# A helical minibinder against the Defence against restriction A C-terminal domain-containing protein

The binder covered a surface of the Defence against restriction A C-terminal domain-containing protein made largely of loops. It took in the target's N-terminus, a nonpolar Pro-Met-Pro-Cys stretch and an arginine-bearing loop near the C-terminus, with several lysines alongside.

Target sequence: MEWNYYDTMITVSGDCPVERGMVPPEKKNGRSKPGIEYDLVYNQPYEYTQEELLFQTYVRHKEIPESELAERGDEIRERFFSKPMPCLRASMLPKKYGWGLHFNAEGKVALIPRESEEYDRLTAGGEDELRILAAMRNNREKKA

The starting design was a 72-residue minibinder that met this surface with two helices.

Starting sequence: NGDLSDFEMAELLNVISYELAHEAMDRIRRETGIKRTEEEEDELFEEIRTEFLQEGWAEWEKAKAAREAARQ

Predicted complex (target, then binder):
């Protein structure tokens, strides 16, 4: 199954705590998932689909050696995609760090800071076939 | 709706697993009283949420197989 968005804008979550795109904080030991996602997409806009970004983030977050990827990369990829993974609506980038995720017609993603004119243009409904989805909330409402 | 595509079901299960993980986190906090950093909370939530998502997907695959078998 292909797990990709096309012509879609993932907006920041309704409870996103920041009003501007922020660089995710660095971890003391290793790289955080949002830090990796940010570095990949911010530096290479519209180069990755959701599936490609999820996989490249996984590889870097797990620190899989390049030698192992060269030898067993197809096997590793097959196992990764053998089960569904959380979608990018759950990414900390739109949930906590103020970045919209815009997927173009080829399904490739760019970061759009929530404070930007481009963010306002994309979310104003100016593109007839752009699907708008909010990132998932950080906290749910309390139940009685 | 029994005509959902795999993509549509994956989207639905992403939402459902998210809600179930929140309920599980609430229960864990109440029953254990353990305080966690925000990072620890996010990591635990992600693990629990992923388990619910994959369990839901396995049930969807079983249901698809059962429907296919019934049509033959």
């Amino acid at each position: 199954m292909e797990w990709n968005y096309y012509d879609t804008m993932i907006t920041v979550s309704g409870d996103c705590p920041v009003e501007r795109g922020m660089v995710p904080p660095e971890k003391k030991n290793g790289r955080s998932k949002p830090g990796i996602e940010y570095d990949l997409v911010y530096n290479q806009p519209y180069e990755y689909t959701q599936e490609e970004l999820l996989f490249q983030t996984y590889v870097r977050h797990k620190e899989i050696p390049e030698s192992e990827l060269a030898e067993r990369g197809d096997e590793i990829r097959e196992r990764f995609f053998s089960k569904p993974m959380p979608c990018l609506r759950a990414s900390m980038l739109p949930k906590k760090y103020g970045w919209g995720l815009h997927f173009n017609a080829e399904g490739k993603v760019a970061l759009i800071p929530r404070e930007s004119e481009e963010y306002d243009r994309l979310t104003a409904g100016g593109e007839d076939e752009l699907r708008i989805l909010a990132a998932m909330r950080n906290n749910r409402e309390k139940k009685a | 709706n029994g005509d959902l595509s795999d993509f549509e079901m994956a989207e639905l299960l992403n939402v459902i697993s998210y809600e179930l993980a929140h309920e599980a986190m609430d229960r864990i906090r109440r029953e254990t009283g353990i305080k966690r950093t925000e990072e620890e909370e996010d990591e635990l939530f992600e693990e629990i949420r992923t388990e619910f998502l994959q369990e839901g997907w396995a049930e969807w695959e079983k249901a698809k197989a059962a429907r296919e078998a019934a049509r033959q």

All structures and outcomes here came from computational prediction, and none was checked by experiment. Each variant was made from the best design so far and compared with it.

## Helix 1 and the target's loops

The first variant was Y18H + D26E. The binder's Tyr18 had hydrogen-bonded to target Lys95 and the Arg137 backbone while resting on Met136 and Arg137, and its Asp26 had formed a salt bridge with target Arg140. By the model, this variant was more likely to bind, and both mutations were carried forward. His18 kept the Lys95 and Met136 contacts, Glu26 kept the bridge, and binder His22 gained contacts with the target's Arg137 backbone and Asn138. The smaller ring may have let that loop settle against His22, though neither mutation was tested alone.

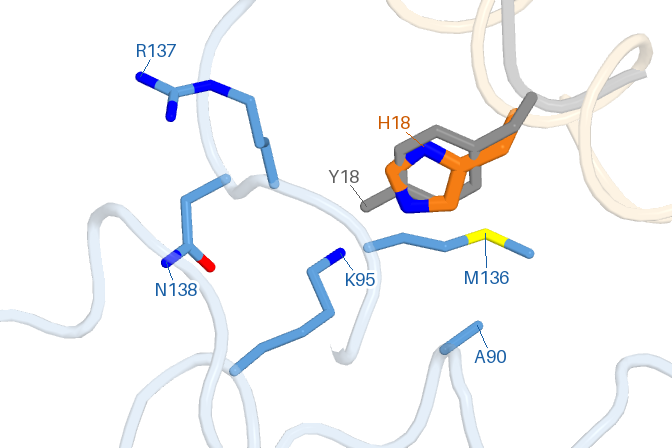
Y18H beside target Lys95, Met136 and Arg137, with the old side chain in gray, the new one in orange and target residues in blue. Dashes in these pictures mark polar contacts in a single prediction; a bond that most other predictions lack is treated as absent in the text.

N14I + H18Q replaced that new histidine along with binder Asn14, which had touched target Cys87 and hydrogen-bonded to its backbone. The model judged binding less likely. Ile14 lay against target Pro86, Cys87 and Met136 without the hydrogen bond, while Gln18 bonded to the Arg137 backbone in place of binder His22. Either change could have been responsible.

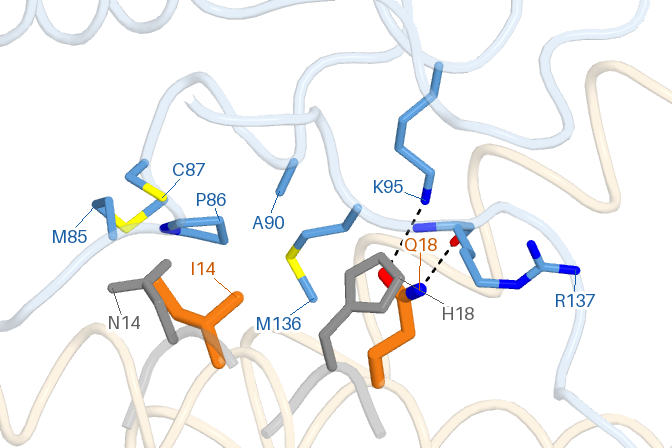
N14I + H18Q among target Pro86, Cys87, Lys95, Met136 and Arg137.

N14Y + R49A changed the same asparagine together with Arg49 on binder helix 2, which had leaned on target Pro86. The predicted likelihood of binding fell. Tyr14 reached target Pro86, Ala90 and Met136 but made no bond to Cys87, and Ala49 had no lasting contact. The added packing apparently did not make up for those losses.

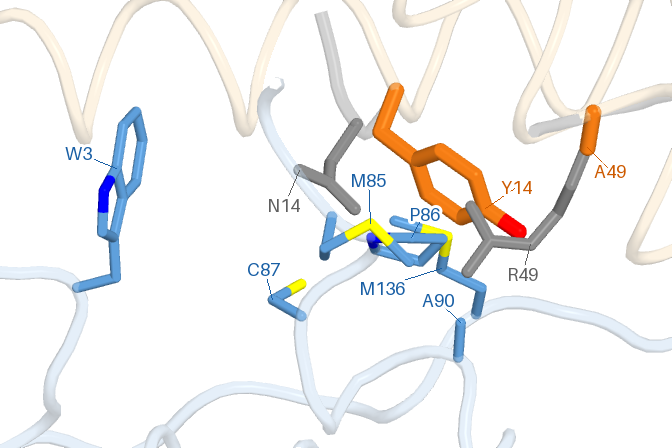
N14Y + R49A with target Pro86, Cys87, Ala90 and Met136.

E23M altered binder Glu23, which had both lain against target Arg140 and paired with its charge. This variant was less likely to bind, by the model. Met23 still touched the arginine, suggesting that the charge had been the useful part, even though binder Glu19 formed a substitute salt bridge.

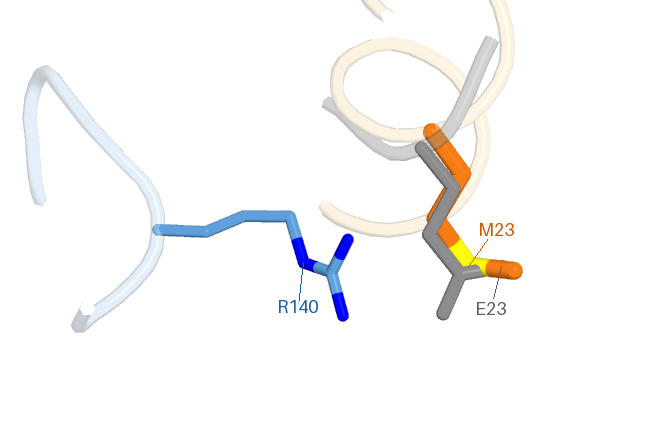
E23M next to target Arg140.

H18N replaced only the binder histidine that met target Lys95 and Met136. Binding became less likely in the prediction. Asn18 preserved both contacts and added a hydrogen bond to the target's Arg137 backbone, while binder Glu11 slipped off target Trp3. These contacts did not clearly explain the decline.

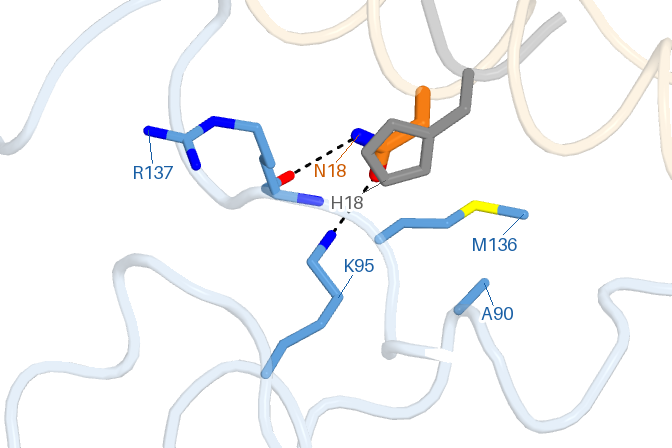
H18N with target Lys95, Met136 and Arg137.

## The target's N-terminus and the Pro84 to Cys87 loop

W57L changed binder Trp57, whose ring had rested on target Met1 and Pro84. The model rated the variant less likely to bind. Leu57 reached only Pro84, and binder Arg49, Leu53 and Gln54 lost contacts with target Pro86, Met85 and Lys83, respectively. A broad ring here probably helped seat helix 2 along the loop.

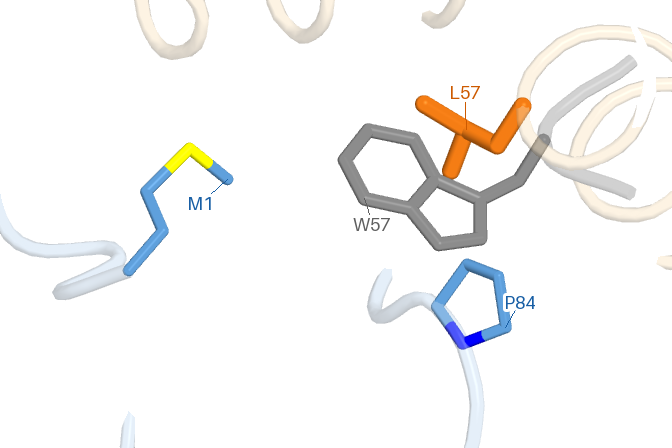
W57L beside target Met1 and Pro84.

In F7W + H22E, the outgoing Phe7 had touched target Trp3, and the outgoing His22 had lain along target Arg137 to Arg140. The pair lowered the modelled chance of binding. Trp7 met target Trp3 and Tyr5, whereas Glu22 only grazed its loop. Losing the histidine's packing and backbone bond was a plausible cause, although the bulkier Trp7 could not be ruled out.

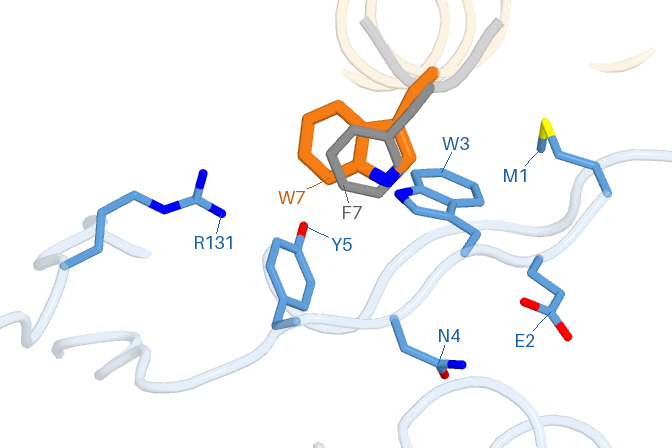
F7W near target Trp3, Asn4 and Tyr5.

A10Y enlarged binder Ala10, whose methyl group had sat against target Met1 and Trp3. By the model, the variant was far more likely to bind, and it became the best design so far. Tyr10 fitted against target Trp3, Pro84 and Cys87 and hydrogen-bonded to Gln50 and the backbones of Met85 and Cys87. The ring seemed to fill space that alanine had left empty, bringing its hydroxyl within reach of polar partners.

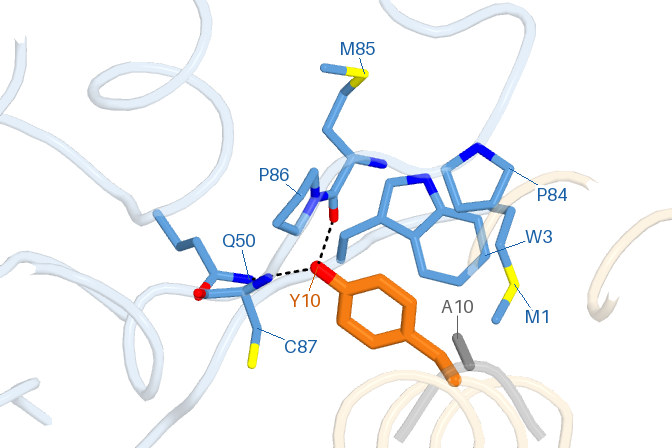
A10Y among target Trp3, Gln50, Pro84, Met85 and Cys87.

W57F returned to binder Trp57, which by then lay on target Trp3 and Pro84. The predicted chance of binding was about the same, and tryptophan stayed. Phe57 kept both contacts, so a smaller aromatic ring appeared sufficient where leucine, in an earlier design, had not been.

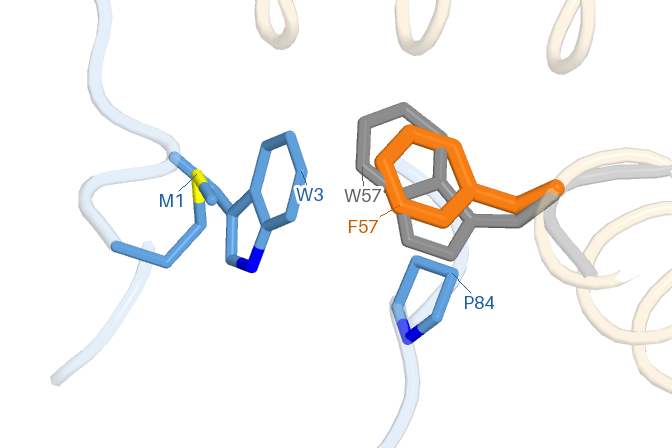
W57F beside target Trp3 and Pro84.

Y10N + N14G exchanged binder Tyr10 and Asn14, both hydrogen-bonded to the target's Cys87 backbone. The model found binding far less likely. It could not place the binder with confidence, so no new contacts could be read. Loss of the ring and glycine's tendency to destabilize helices may both have contributed.

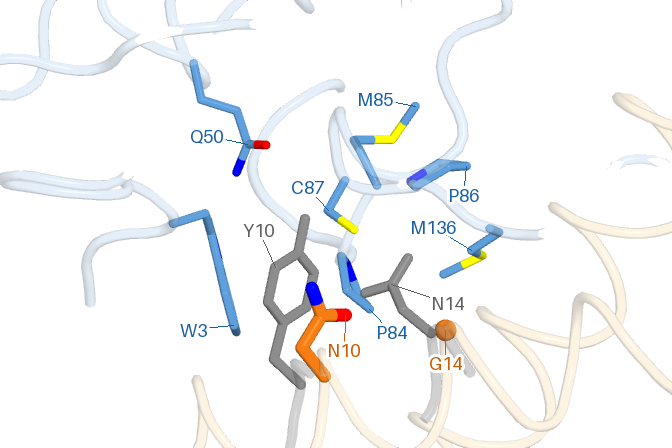
Y10N + N14G with target Trp3, Gln50 and Pro84 to Cys87.

N14Q lengthened binder Asn14, the partner of target Cys87, by one carbon. The modelled likelihood of binding hardly moved, and the mutation was not kept. Gln14 bonded to the target's Met85 and Cys87 backbones, while binder Tyr10 lost its bonds to them. This looked like an even trade between side chains sharing the same partners.

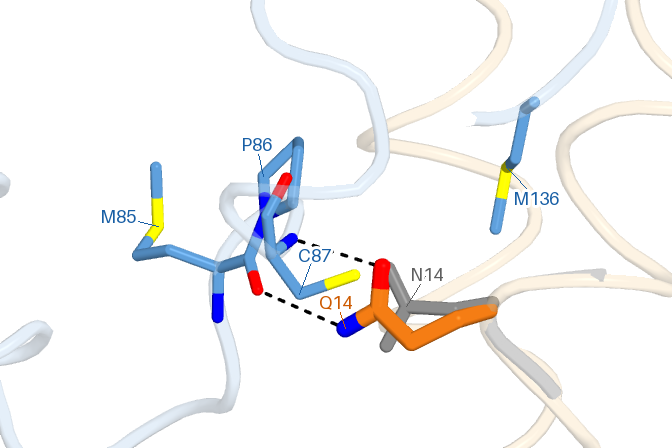
N14Q next to target Met85, Pro86 and Cys87.

Y10A + H18Q removed the binder ring lodged against target Trp3, Pro84 and Cys87, and the histidine touching target Lys95 and Met136. The result was far less likely to bind, by the model. Ala10 reached only Trp3, and Gln18 traded Lys95 for the Arg137 backbone. Given the earlier effect of A10Y alone, its reversal probably explained much of the drop.

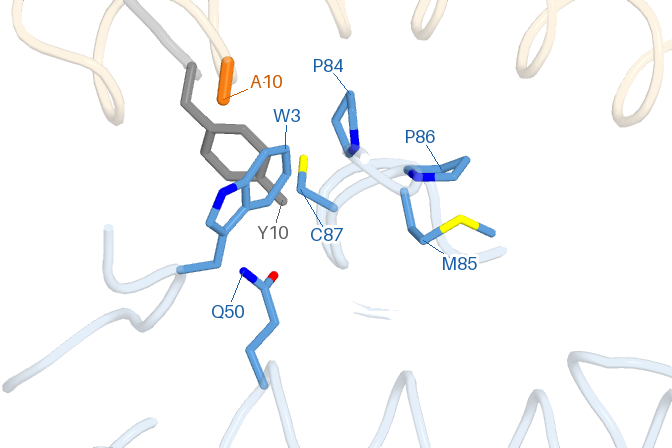
Y10A with target Trp3, Gln50, Pro84 and Cys87.

## The charged flanks and the surface between them

D6S + E39K changed binder Asp6, which had touched target Met1, and binder Glu39, which had formed a salt bridge with target Lys27. Binding was predicted to be about as likely as before, and neither mutation was retained. Ser6 brushed target Trp3, Lys39 stayed near Lys27 despite their like charges, and binder Glu43 lost its own bridge to that lysine. Pairing with Lys27 seemed to matter little, unless D6S offset the loss.

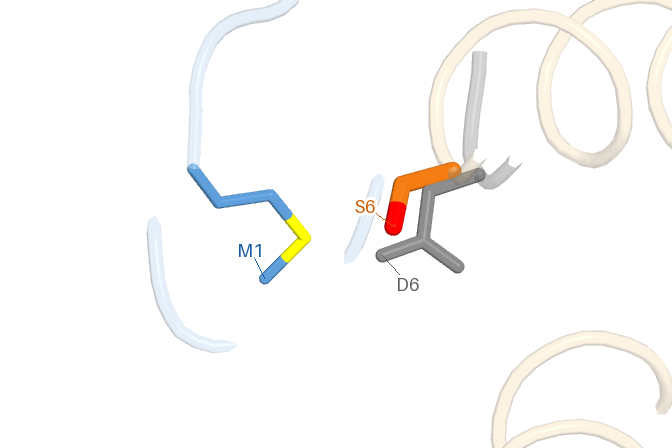
D6S beside target Met1.

Y10Q + R49W replaced binder Tyr10, with its contacts to target Trp3, Gln50 and the Cys87 loop, and binder Arg49, which lay on target Pro86. The computed likelihood of binding dropped sharply. Gln10 touched only Trp3, while Trp49 covered target Pro86 and Ala90, and binder Glu46 paired with target Lys33. The missing tyrosine was the likeliest cause, though it was not isolated here.

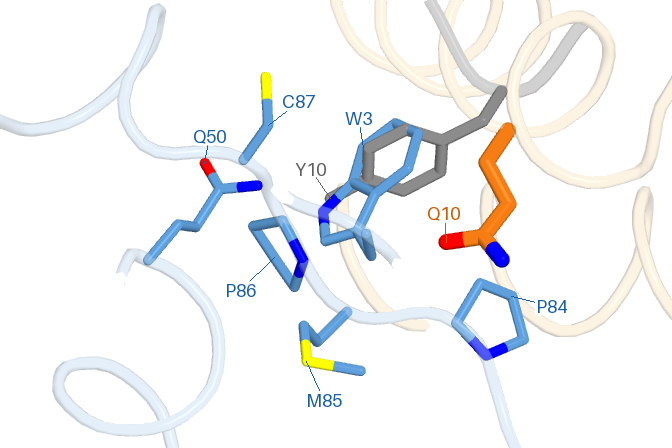
Y10Q among target Trp3, Gln50, Pro84 and Cys87.

Before F7V + E26H, binder Phe7 had spread across target Trp3, Asn4 and Tyr5, and binder Glu26 had paired with target Arg140. The variant came out less likely to bind in the model. Val7 merely skimmed target Glu2 and Trp3, and His26 found no stable partner. Reduced packing, the lost charge or both could have accounted for this.

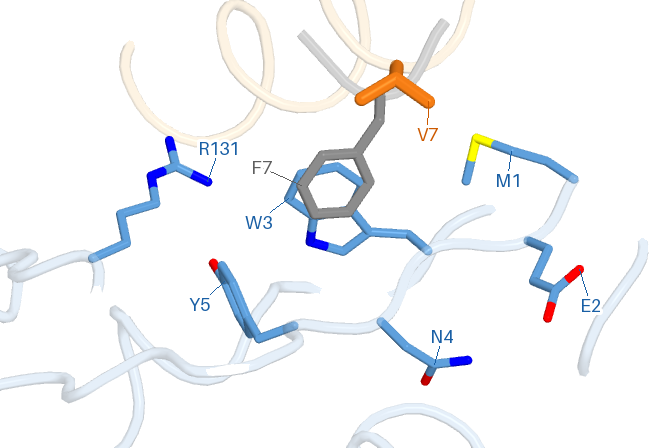
F7V near target Glu2, Trp3, Asn4 and Tyr5.

E46D + R49H altered binder Glu46, in only faint contact with target Pro86 and Ala90, and binder Arg49, which rested on Pro86. Together they made binding more likely, by the model, and both were kept. Asp46 formed a salt bridge with target Lys33, and His49 maintained the proline contact. A shorter acid, freed of a neighboring arginine, may have suited Lys33 better, but the two effects were not separated.

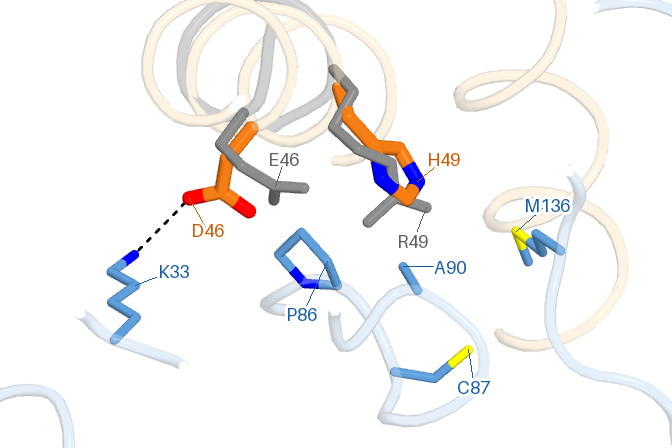
E46D + R49H with target Lys33, Pro86 and Ala90.

## The whole interface

The best design overall carried A10Y + Y18H + D26E + E46D + R49H. By the model, it was far more likely to bind than the starting design, and its interface was predicted with confidence.

Final sequence: NGDLSDFEMYELLNVISHELAHEAMERIRRETGIKRTEEEEDELFDEIHTEFLQEGWAEWEKAKAAREAARQ

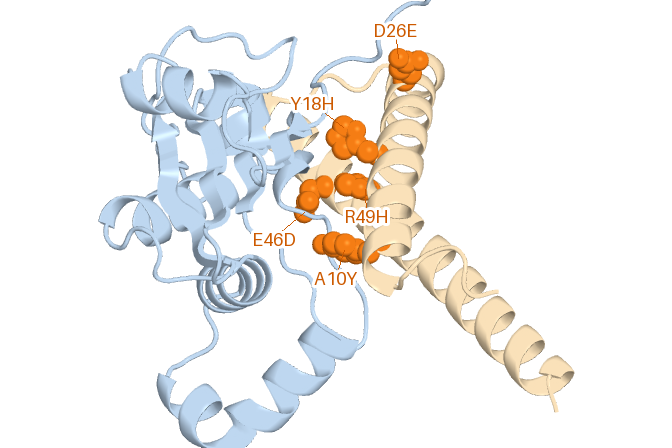
The final complex, with the target in pale blue, the binder in pale orange and side chains that differ from the start as orange spheres.

Above all, the predictions favored tyrosine at binder position 10, where it combined packing against target Trp3 and Pro84 with hydrogen bonds to Gln50 and the loop backbone. Around it, they favored phenylalanine at 7, an amide at 14 to bond with the target's Cys87 backbone, and an aromatic ring at 57. Along the target's Met136 to Arg140 loop, the preferred binder had histidines at 18 and 22 and acids at 23 and 26. On helix 2, Asp46 and His49 were favored as a pair.

The changes to avoid were those that removed Tyr10, since every such variant, each with a second mutation, was predicted far less likely to bind. Asparagine at 18, methionine at 23 and leucine at 57 were each disfavored alone. The evidence against replacing Phe7, His22, Glu26 or the amide at 14 came only from paired mutations and was less certain.